# Reshaping a nanobody against a MOSC domain-containing protein

The target, a MOSC domain-containing protein from Gammaproteobacteria, or possibly one domain of it: MYVSRLFVHPVKSLGGVSVESYIVDRFGPQWDRRWMVVDEQGKFITQRQLAAMALIKAKMVQDNVQLTAASGEALEFSAADFNAGEDVTVQVWRDQCVAKLGPAHVHAWLSRVLGRPCRLVFMHDACKRSVDESYSGPGHTVSFADGFPLLLTQQASLDVLNGYMSINVGMERFRPNLVVDGGLAWEEDQWRKLRIGSMLFDVVKPCSRCAIPTIDPGDASKQPEVFKTLKQYRSQAGEVYFGQNLVARGGGRLFVGDQVEVLE

The starting nanobody: QVQLVESGGGLVQAGGSLRLSCVVSGSTISNKYLGWYRQAPGKQRELVAAIDPGDATNYVDSVKGRFTISKDNAKKTVYLQMNSLKPEDTADYFCNLRNFPNRGANVWGQGTQVTVSS

Co-folded model of the target and the binder:
């Protein structure tokens, strides 16, 4: 088994970027979900509320994030552009965090492209947002991701899911940080501990899914067969699952092509 | 209590065939993830073949085209048809049953030995 793809999603609920390698730091993949779009009250905005967010594409150019609207209009920023920003309290799910407010021109761009008042915030390095210790044990942190710093998916499992549907969907629908290939479908349900390249990971919780995989990232249309099929085959106790949440044991770097070994 | 009992192992010449059976008691199998694993001396246990609740089958590359997993829901039995056997297929073979997504309902049989002579 090997890593076939790596993804970073710099801004929560906006488009992700496929990369050849990334650093894994205390928040997860470097820059992953370190920015978040909020309303004027500091509450997060998601594709669930605003499917047009799926149409904003991201690139990483060194440490800069470049966003491109469906119109082709672009915006570029870095973490450094947020350093002098006001501290604001923001809400992500049930968590409250202190984050850095972005420059006014960033807010203006997002508000125009999304058609509503919104702002961009950055999670600075001193921020503490803890992973649920009942799953990971103590000492793990997460960015603006839903609850865990890394999401693993397996290509063979997606291939089976696509075989049950009249449409084919890409792995991008599931917003993983890493994709494993060369295994057998659904084996990831049994994994507890992995070596990936030089790094060790704990597999801590199956990833629960919502309706976001039904949104086509190309045109923001809804394809309800995706969630309906997941609900039929991947449900337990009212929850629907695809992929596995990980925590890293220390820092390091991952590469496309890295060997994946199941240790437990 | 769920129990799995494998049978059909034995000694066979290279190129021969065997059919393994796994009888499940204490559970239905129609909505379960079912698999055959093998463990050769000095090696880790590996998944060989799997069948999911939607009847999709998966095989490790070394057995594709030679092995076939199937099931009979009424008899609560899982099968592994092994054709064109090679000495490298020599191992203990184990049946596995699990509920998705929980790892806690993972049940193993005691295994059946397959020996392929050259």
């Amino acid at each position: 088994m090997y890593v076939s793809r790596l993804f970073v999603h710099p801004v929560k609920s906006l488009g992700g970027v496929s990369v050849e390698s990334y650093i894994v730091d205390r928040f997860g993949p470097q820059w992953d979900r370190r920015w978040m779009v909020v309303d004027e009250q500091g509450k997060f905005i998601t594709q669930r509320q605003l499917a047009a967010m799926a149409l904003i594409k991201a690139k990483m150019v060194q440490d800069n994030v470049q966003l491109t609207a469906a119109s082709g209009e672009a915006l570029e920023f870095s973490a450094a552009d947020f350093n002098a920003g006001e501290d604001v309290t923001v809400q992500v799910w049930r968590d409250q965090c202190v984050a850095k407010l972005g420059p006014a021109h960033v807010h203006a761009w997002l508000s125009r492209v999304l058609g509503r008042p919104c702002r961009l915030v950055f999670m600075h390095d001193a921020c503490k947002r803890s992973v649920d210790e009942s799953y990971s044990g103590p000492g793990h942190t997460v960015s603006f991701a839903d609850g865990f710093p890394l999401l693993l998916t397996q290509q063979a499992s997606l291939d089976v899911l696509n075989g049950y549907m009249s449409i084919n969907v890409g792995m991008e629908r599931f917003r993983p940080n890493l994709v494993v290939d060369g295994g057998l479908a659904w084996e990831e349900d049994q994994w507890r501990k992995l070596r990936i390249g030089s790094m060790l990971f704990d597999v801590v919780k199956p990833c629960s899914r919502c309706a976001i995989p039904t949104i086509d990232p190309g045109d923001a249309s809804k394809q309800p067969e995706v969630f309906k099929t997941l609900k039929q085959y991947r449900s337990q106790a009212g929850e629907v699952y695809f992929g596995q949440n990980l925590v890293a044991r220390g820092g390091g770097r991952l590469f496309v092509g890295d060997q994946v070994e199941v240790l437990e | 209590q769920v129990q799995l009992v494998e049978s059909g192992g034995g000694l066979v010449q290279a190129g021969g065939s065997l059919r393994l059976s796994c009888v499940v008691s204490g559970s239905t199998i129609s909505n379960k993830y079912l698999g055959w694993y093998r463990q050769a001396p000095g090696k880790q246990r590996e998944l060989v073949a799997a069948i999911d609740p939607g009847d999709a089958t998966n095989y490790v590359d070394s057995v594709k085209g030679r092995f076939t997993i199937s099931k009979d829901n009424a008899k609560k039995t899982v099968y592994l048809q092994m054709n064109s056997l090679k000495p490298e297929d020599t191992a203990d073979y184990f049946c596995n049953l699990r509920n998705f997504p929980n790892r806690g309902a993972n049940v193993w049989g005691q295994g059946t030995q397959v020996t392929v002579s050259s």

The site on the target spans helical residues (Val160, Tyr164, Glu187, Asp189, Gln190, Tyr233), strand residues (Arg192, Pro206) and loop residues (Leu184 to Trp186, Arg234, Gln236, Tyr241). Numbering is sequential along each chain rather than by an antibody scheme.

All structures and binding changes here are computed, not measured. Each step swaps binder residues in the current lead, the best design so far.

## Tyr33Arg, Asp52Ser and Phe100Lys

Problem: Tyr33 in CDR1 rests against target Trp186 and hydrogen-bonds to Arg234 and the Tyr233 backbone. Binder Asp52 in CDR2 hydrogen-bonds to target Tyr164 and Trp186, while Phe100 in CDR3 touches target Asp189, Arg234 and Tyr241. What happens with arginine, serine and lysine in their places?

Solution: The step is computed to be strongly unfavorable, and no reliable pose emerges. Lost rings and added positive charge near target Arg234 may contribute, but no swap is isolated.

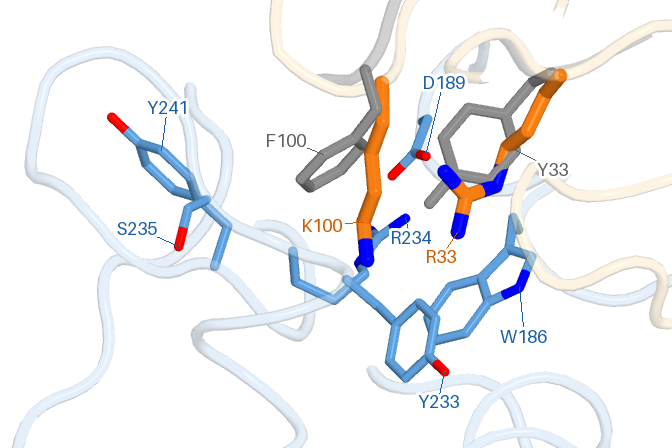
Phe100Lys and Tyr33Arg overlaid on the earlier pose, with old side chains gray, new ones orange, and target residues, including Trp186 and Arg234, blue. Here and below, any dashes link polar atoms that lie close in one sampled model; the text goes by what most predictions agree on, which may be fewer bonds.

## Asn58Ser

Problem: Asn58 in CDR2 lies against target Leu184. How does a smaller polar residue fare?

Solution: Serine is predicted to improve binding and joins the current lead. It keeps that contact, while binder Val60 reaches target Leu184 and binder Asp52 settles against target Trp186. The shorter side chain may allow a closer fit.

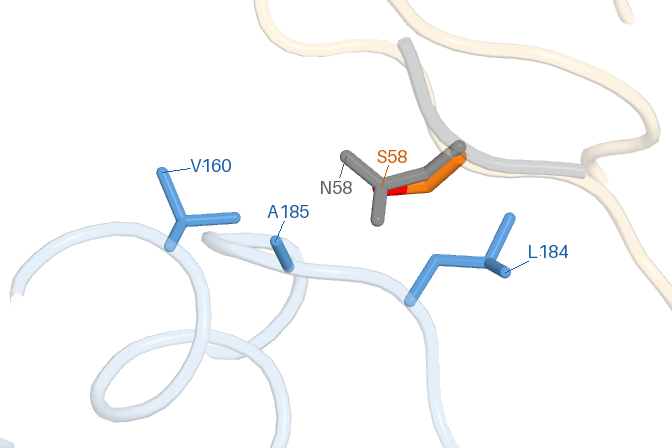
Asn58Ser beside target Val160, Leu184 and Ala185.

## Asn106Gly

Problem: Asn106 in CDR3 hydrogen-bonds to target Gln190. What follows from removing its side chain?

Solution: The variant is far inferior by the score and cannot be placed with confidence. Losing the amide probably costs that bond, and glycine may also loosen the loop.

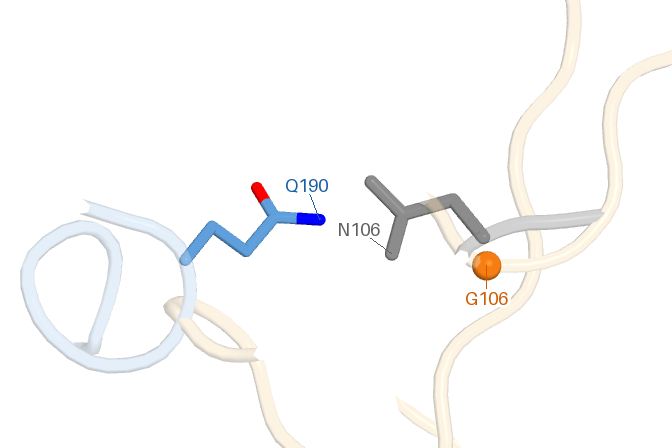
Asn106Gly overlaid on the earlier pose near target Gln190.

## Phe100Trp

Problem: Phe100 sits against target Asp189, Arg234 and Tyr241. What does a larger ring do?

Solution: It is predicted to impair binding. Tryptophan adds a hydrogen bond to target Asp189 and contacts with Ser235 and Gln236, while binder Val60 leaves target Leu184. The richer local contacts do not explain the decline.

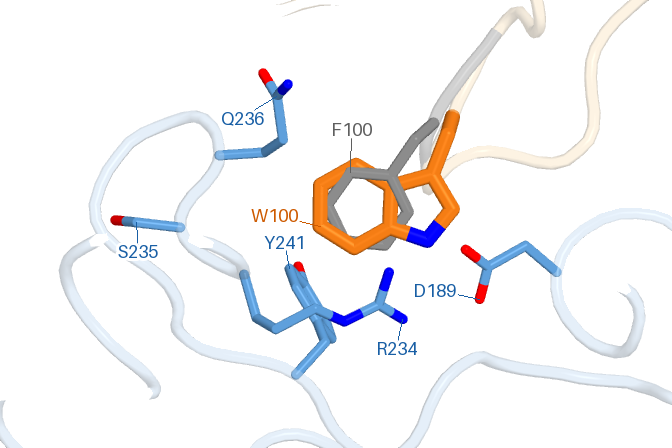
Phe100Trp among target Asp189, Arg234, Gln236 and Tyr241.

## Asp52Glu

Problem: Asp52 nestles against target Tyr164 and Trp186, hydrogen-bonding to both. What if the same charge sits on a longer side chain?

Solution: This swap is computed to be highly unfavorable, leaving no dependable pose. Since charge is preserved, the bonds probably require aspartate's shorter reach.

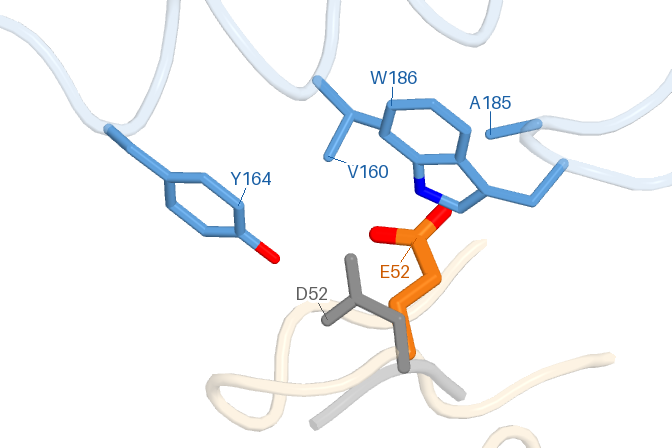
Asp52Glu with target Tyr164 and Trp186.

## Asp55Gly, Phe100Ile and Arg103Pro

Problem: Asp55 in CDR2 grazes target Tyr164. In CDR3, Phe100 contacts target Asp189, Arg234 and Tyr241, and binder Arg103 hydrogen-bonds to the target backbone at Val203 and Val204. How do glycine, isoleucine and proline compare?

Solution: Together they are superior by the score, and all are carried forward. Gly55 still grazes target Tyr164. Ile100 touches target Arg234, Gln236 and Tyr241, its backbone hydrogen-bonding to Gln236, and Pro103 meets target Arg192. Proline may steady the loop, though the credit cannot be divided.

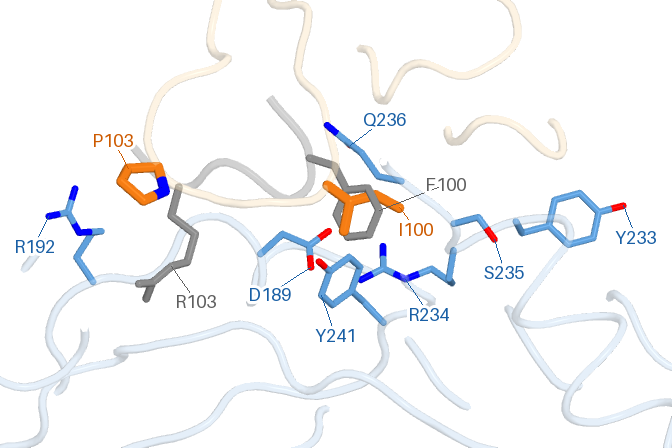
Phe100Ile and Arg103Pro with target Arg192, Arg234, Gln236 and Tyr241.

## Arg98Lys, Asn102Glu and Asn106Val

Problem: Arg98 in CDR3 forms a salt bridge with target Asp189, touches Gln190 and hydrogen-bonds to the Trp186 backbone. Binder Asn102 skims target Gln190, the partner of binder Asn106. What comes of swapping all three?

Solution: The combination is predicted to impair binding severely, and its pose is uncertain. Valine cannot make asparagine's side-chain hydrogen bond, echoing Asn106Gly, but the other swaps may share the blame.

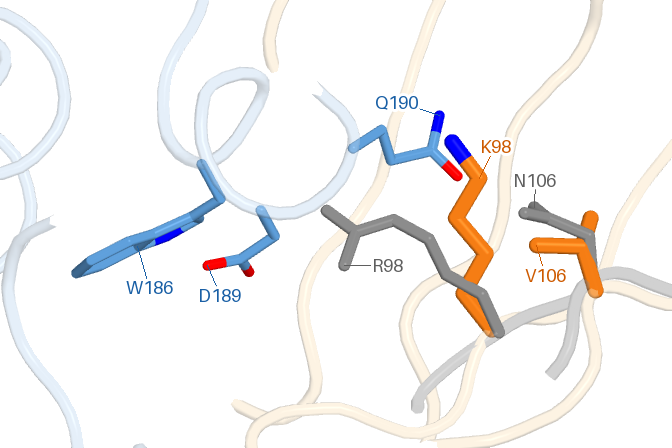
Arg98Lys and Asn106Val overlaid on the earlier pose near target Trp186, Asp189 and Gln190.

## Gly54Asp

Problem: Gly54 in CDR2 only brushes target Tyr164 and Tyr233. How does an acid fare here?

Solution: Aspartate is computed to be very unfavorable, with no trustworthy pose. It may crowd the tyrosines, or the loop may need glycine's backbone freedom.

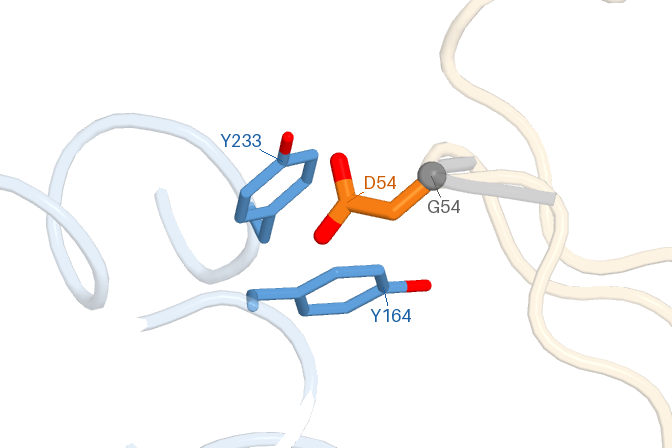
Gly54Asp overlaid on the earlier pose beside target Tyr164 and Tyr233.

## Gly104Arg

Problem: Gly104 in CDR3 has no lasting contact with the target. What does a long, positive side chain change?

Solution: The swap is computed to be favorable and enters the current lead. Arg104 lies against target Arg192 despite their like charges. Binder Arg98 gains a salt bridge to target Glu187 and loses its bond to the Trp186 backbone. Arginines can stack, so the new packing or the salt bridge may outweigh repulsion.

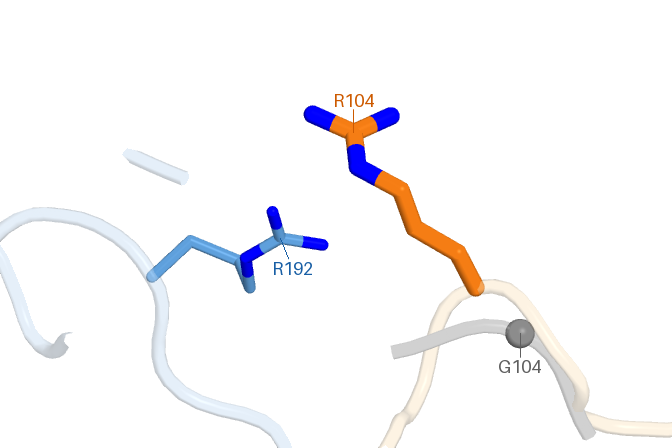
Gly104Arg next to target Arg192.

## Pro103Gln, Arg104Gly and Asn106Val

Problem: Pro103 now rests on target Gln190, to which binder Asn106 hydrogen-bonds, and Arg104 meets target Arg192. What results from glutamine at 103, glycine at 104 and valine at 106?

Solution: By the score, this step is far inferior. None of the new residues holds the target firmly, and binder Arg98 loses its salt bridge. A new hydrogen bond from binder Tyr37 to target Gln190 apparently cannot compensate.

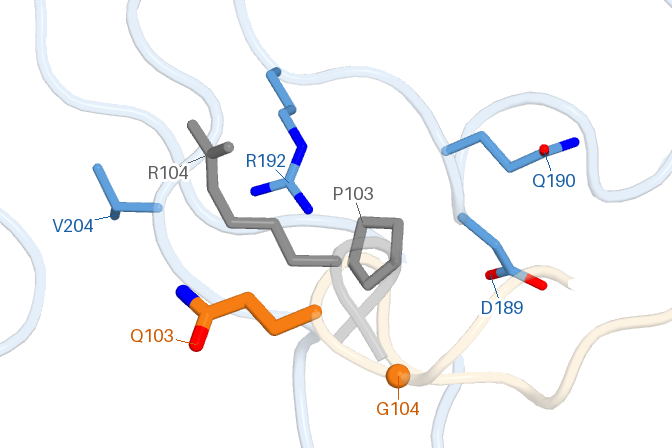
Pro103Gln and Arg104Gly with target Gln190, Arg192 and Val204.

## Gly54Tyr, Arg98His and Arg104Glu

Problem: Gly54 skims target Tyr164 and Tyr233, Arg98 pairs with target Glu187, and Arg104 touches target Arg192. How do tyrosine, histidine and glutamate perform?

Solution: They are predicted to impair binding greatly. Tyr54 contacts target Tyr164, Gln232 and Tyr233, His98 hydrogen-bonds to target Gln190, and Glu104 touches target Arg192 without a salt bridge. The pose shifts, separating binder Asp52 from target Trp186 and binder Ala56 from target Val160. Bulk at 54 is one possible cause.

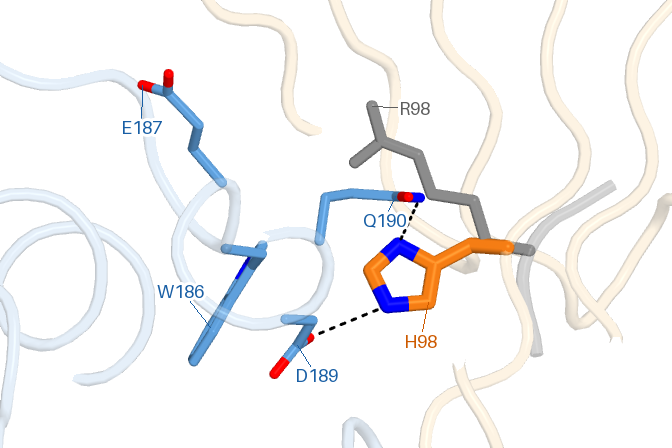
Arg98His near target Trp186, Glu187 and Gln190.

## Gly54Asp alongside Arg104

Problem: Gly54 still brushes target Tyr164 and Tyr233. Does aspartate behave differently now that the current lead carries Arg104?

Solution: Again it is computed to be strongly unfavorable, without a reliable pose. The repeat suggests a difficulty local to CDR2.

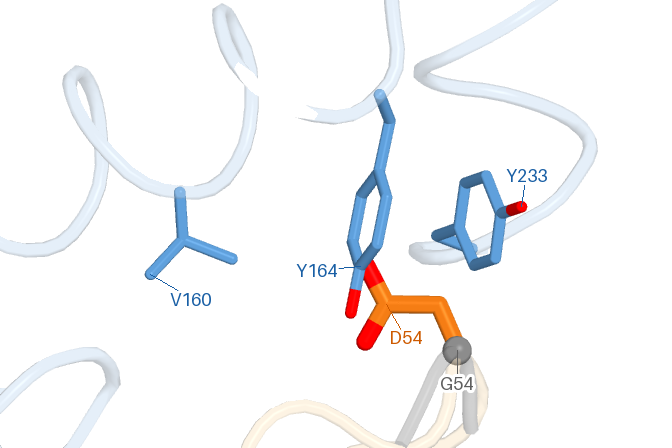
Gly54Asp overlaid on the earlier pose near target Val160, Tyr164 and Tyr233.

## Pro53Thr

Problem: Pro53 in CDR2 makes faint contact with target Tyr233. What happens when threonine brings a hydroxyl?

Solution: The result is inferior by the score. Thr53 presses against target Tyr233 and hydrogen-bonds to its backbone, but binder Ala56 loses target Val160. The loop shape proline imposes may matter more than the added bond.

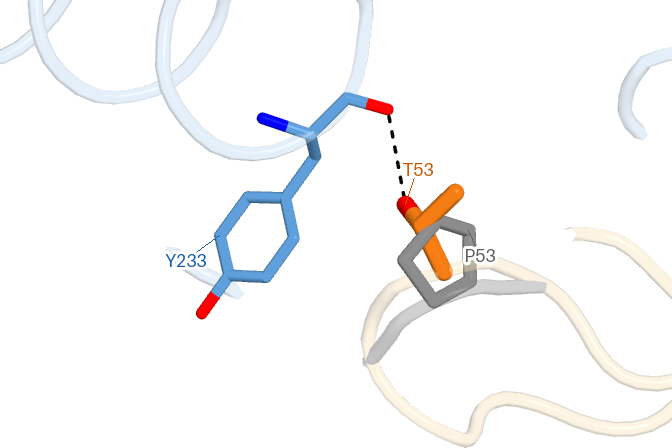
Pro53Thr beside target Tyr233.

## Arg98Met, Pro101Val and Arg104Asn

Problem: In CDR3, Arg98 pairs with target Glu187, Pro101 leans on target Gln236 and Tyr241, and Arg104 meets target Arg192. What do methionine, valine and asparagine do?

Solution: Predicted binding is about unchanged, so the current lead stays. Met98 keeps contact with target Gln190, Val101 adds target Pro206, and Asn104 hydrogen-bonds to target Arg192. Such gains may offset losing the salt bridge and binder Ile100's hold on target Gln236 and Tyr241.

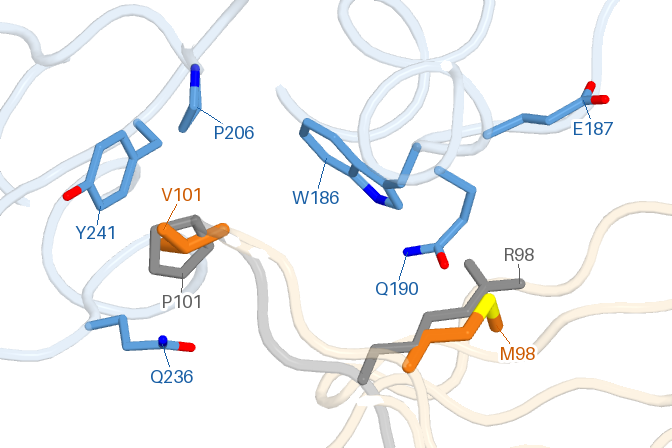
Pro101Val and Arg98Met with target Glu187, Gln190, Pro206, Gln236 and Tyr241.

## What this target wants

The best design carries Asn58Ser, Asp55Gly, Phe100Ile, Arg103Pro and Gly104Arg. It is far superior to the start by the score, and its interface is confidently predicted.

Its sequence: QVQLVESGGGLVQAGGSLRLSCVVSGSTISNKYLGWYRQAPGKQRELVAAIDPGGATSYVDSVKGRFTISKDNAKKTVYLQMNSLKPEDTADYFCNLRNIPNPRANVWGQGTQVTVSS

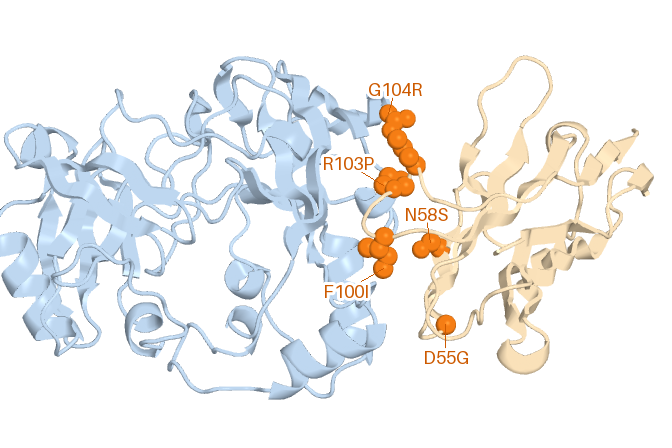
The whole final complex, target pale blue and binder pale orange, with side chains that differ from the start as orange spheres.

The predictions favor short polar anchors on the binder: Asp52 for target Tyr164 and Trp186, and Asn106 for target Gln190. Binder Tyr33 also holds target Trp186 and Arg234, though it is never tested alone. CDR2 does best with proline at 53, glycine at 54 and a small serine at 58.

In CDR3, the predictions favor Ile100 near target Tyr241 and Pro103 near target Gln190, as a package with Gly55. Arginine beats glycine at 104, yet the arginines at 98 and 104 appear replaceable in at least one uncharged combination.

They argue against lengthening Asp52, stripping the amide from 106, placing an acid or perhaps bulk at 54, and using tryptophan at 100. Extra local contacts do not ensure better predicted binding, especially when others are lost elsewhere.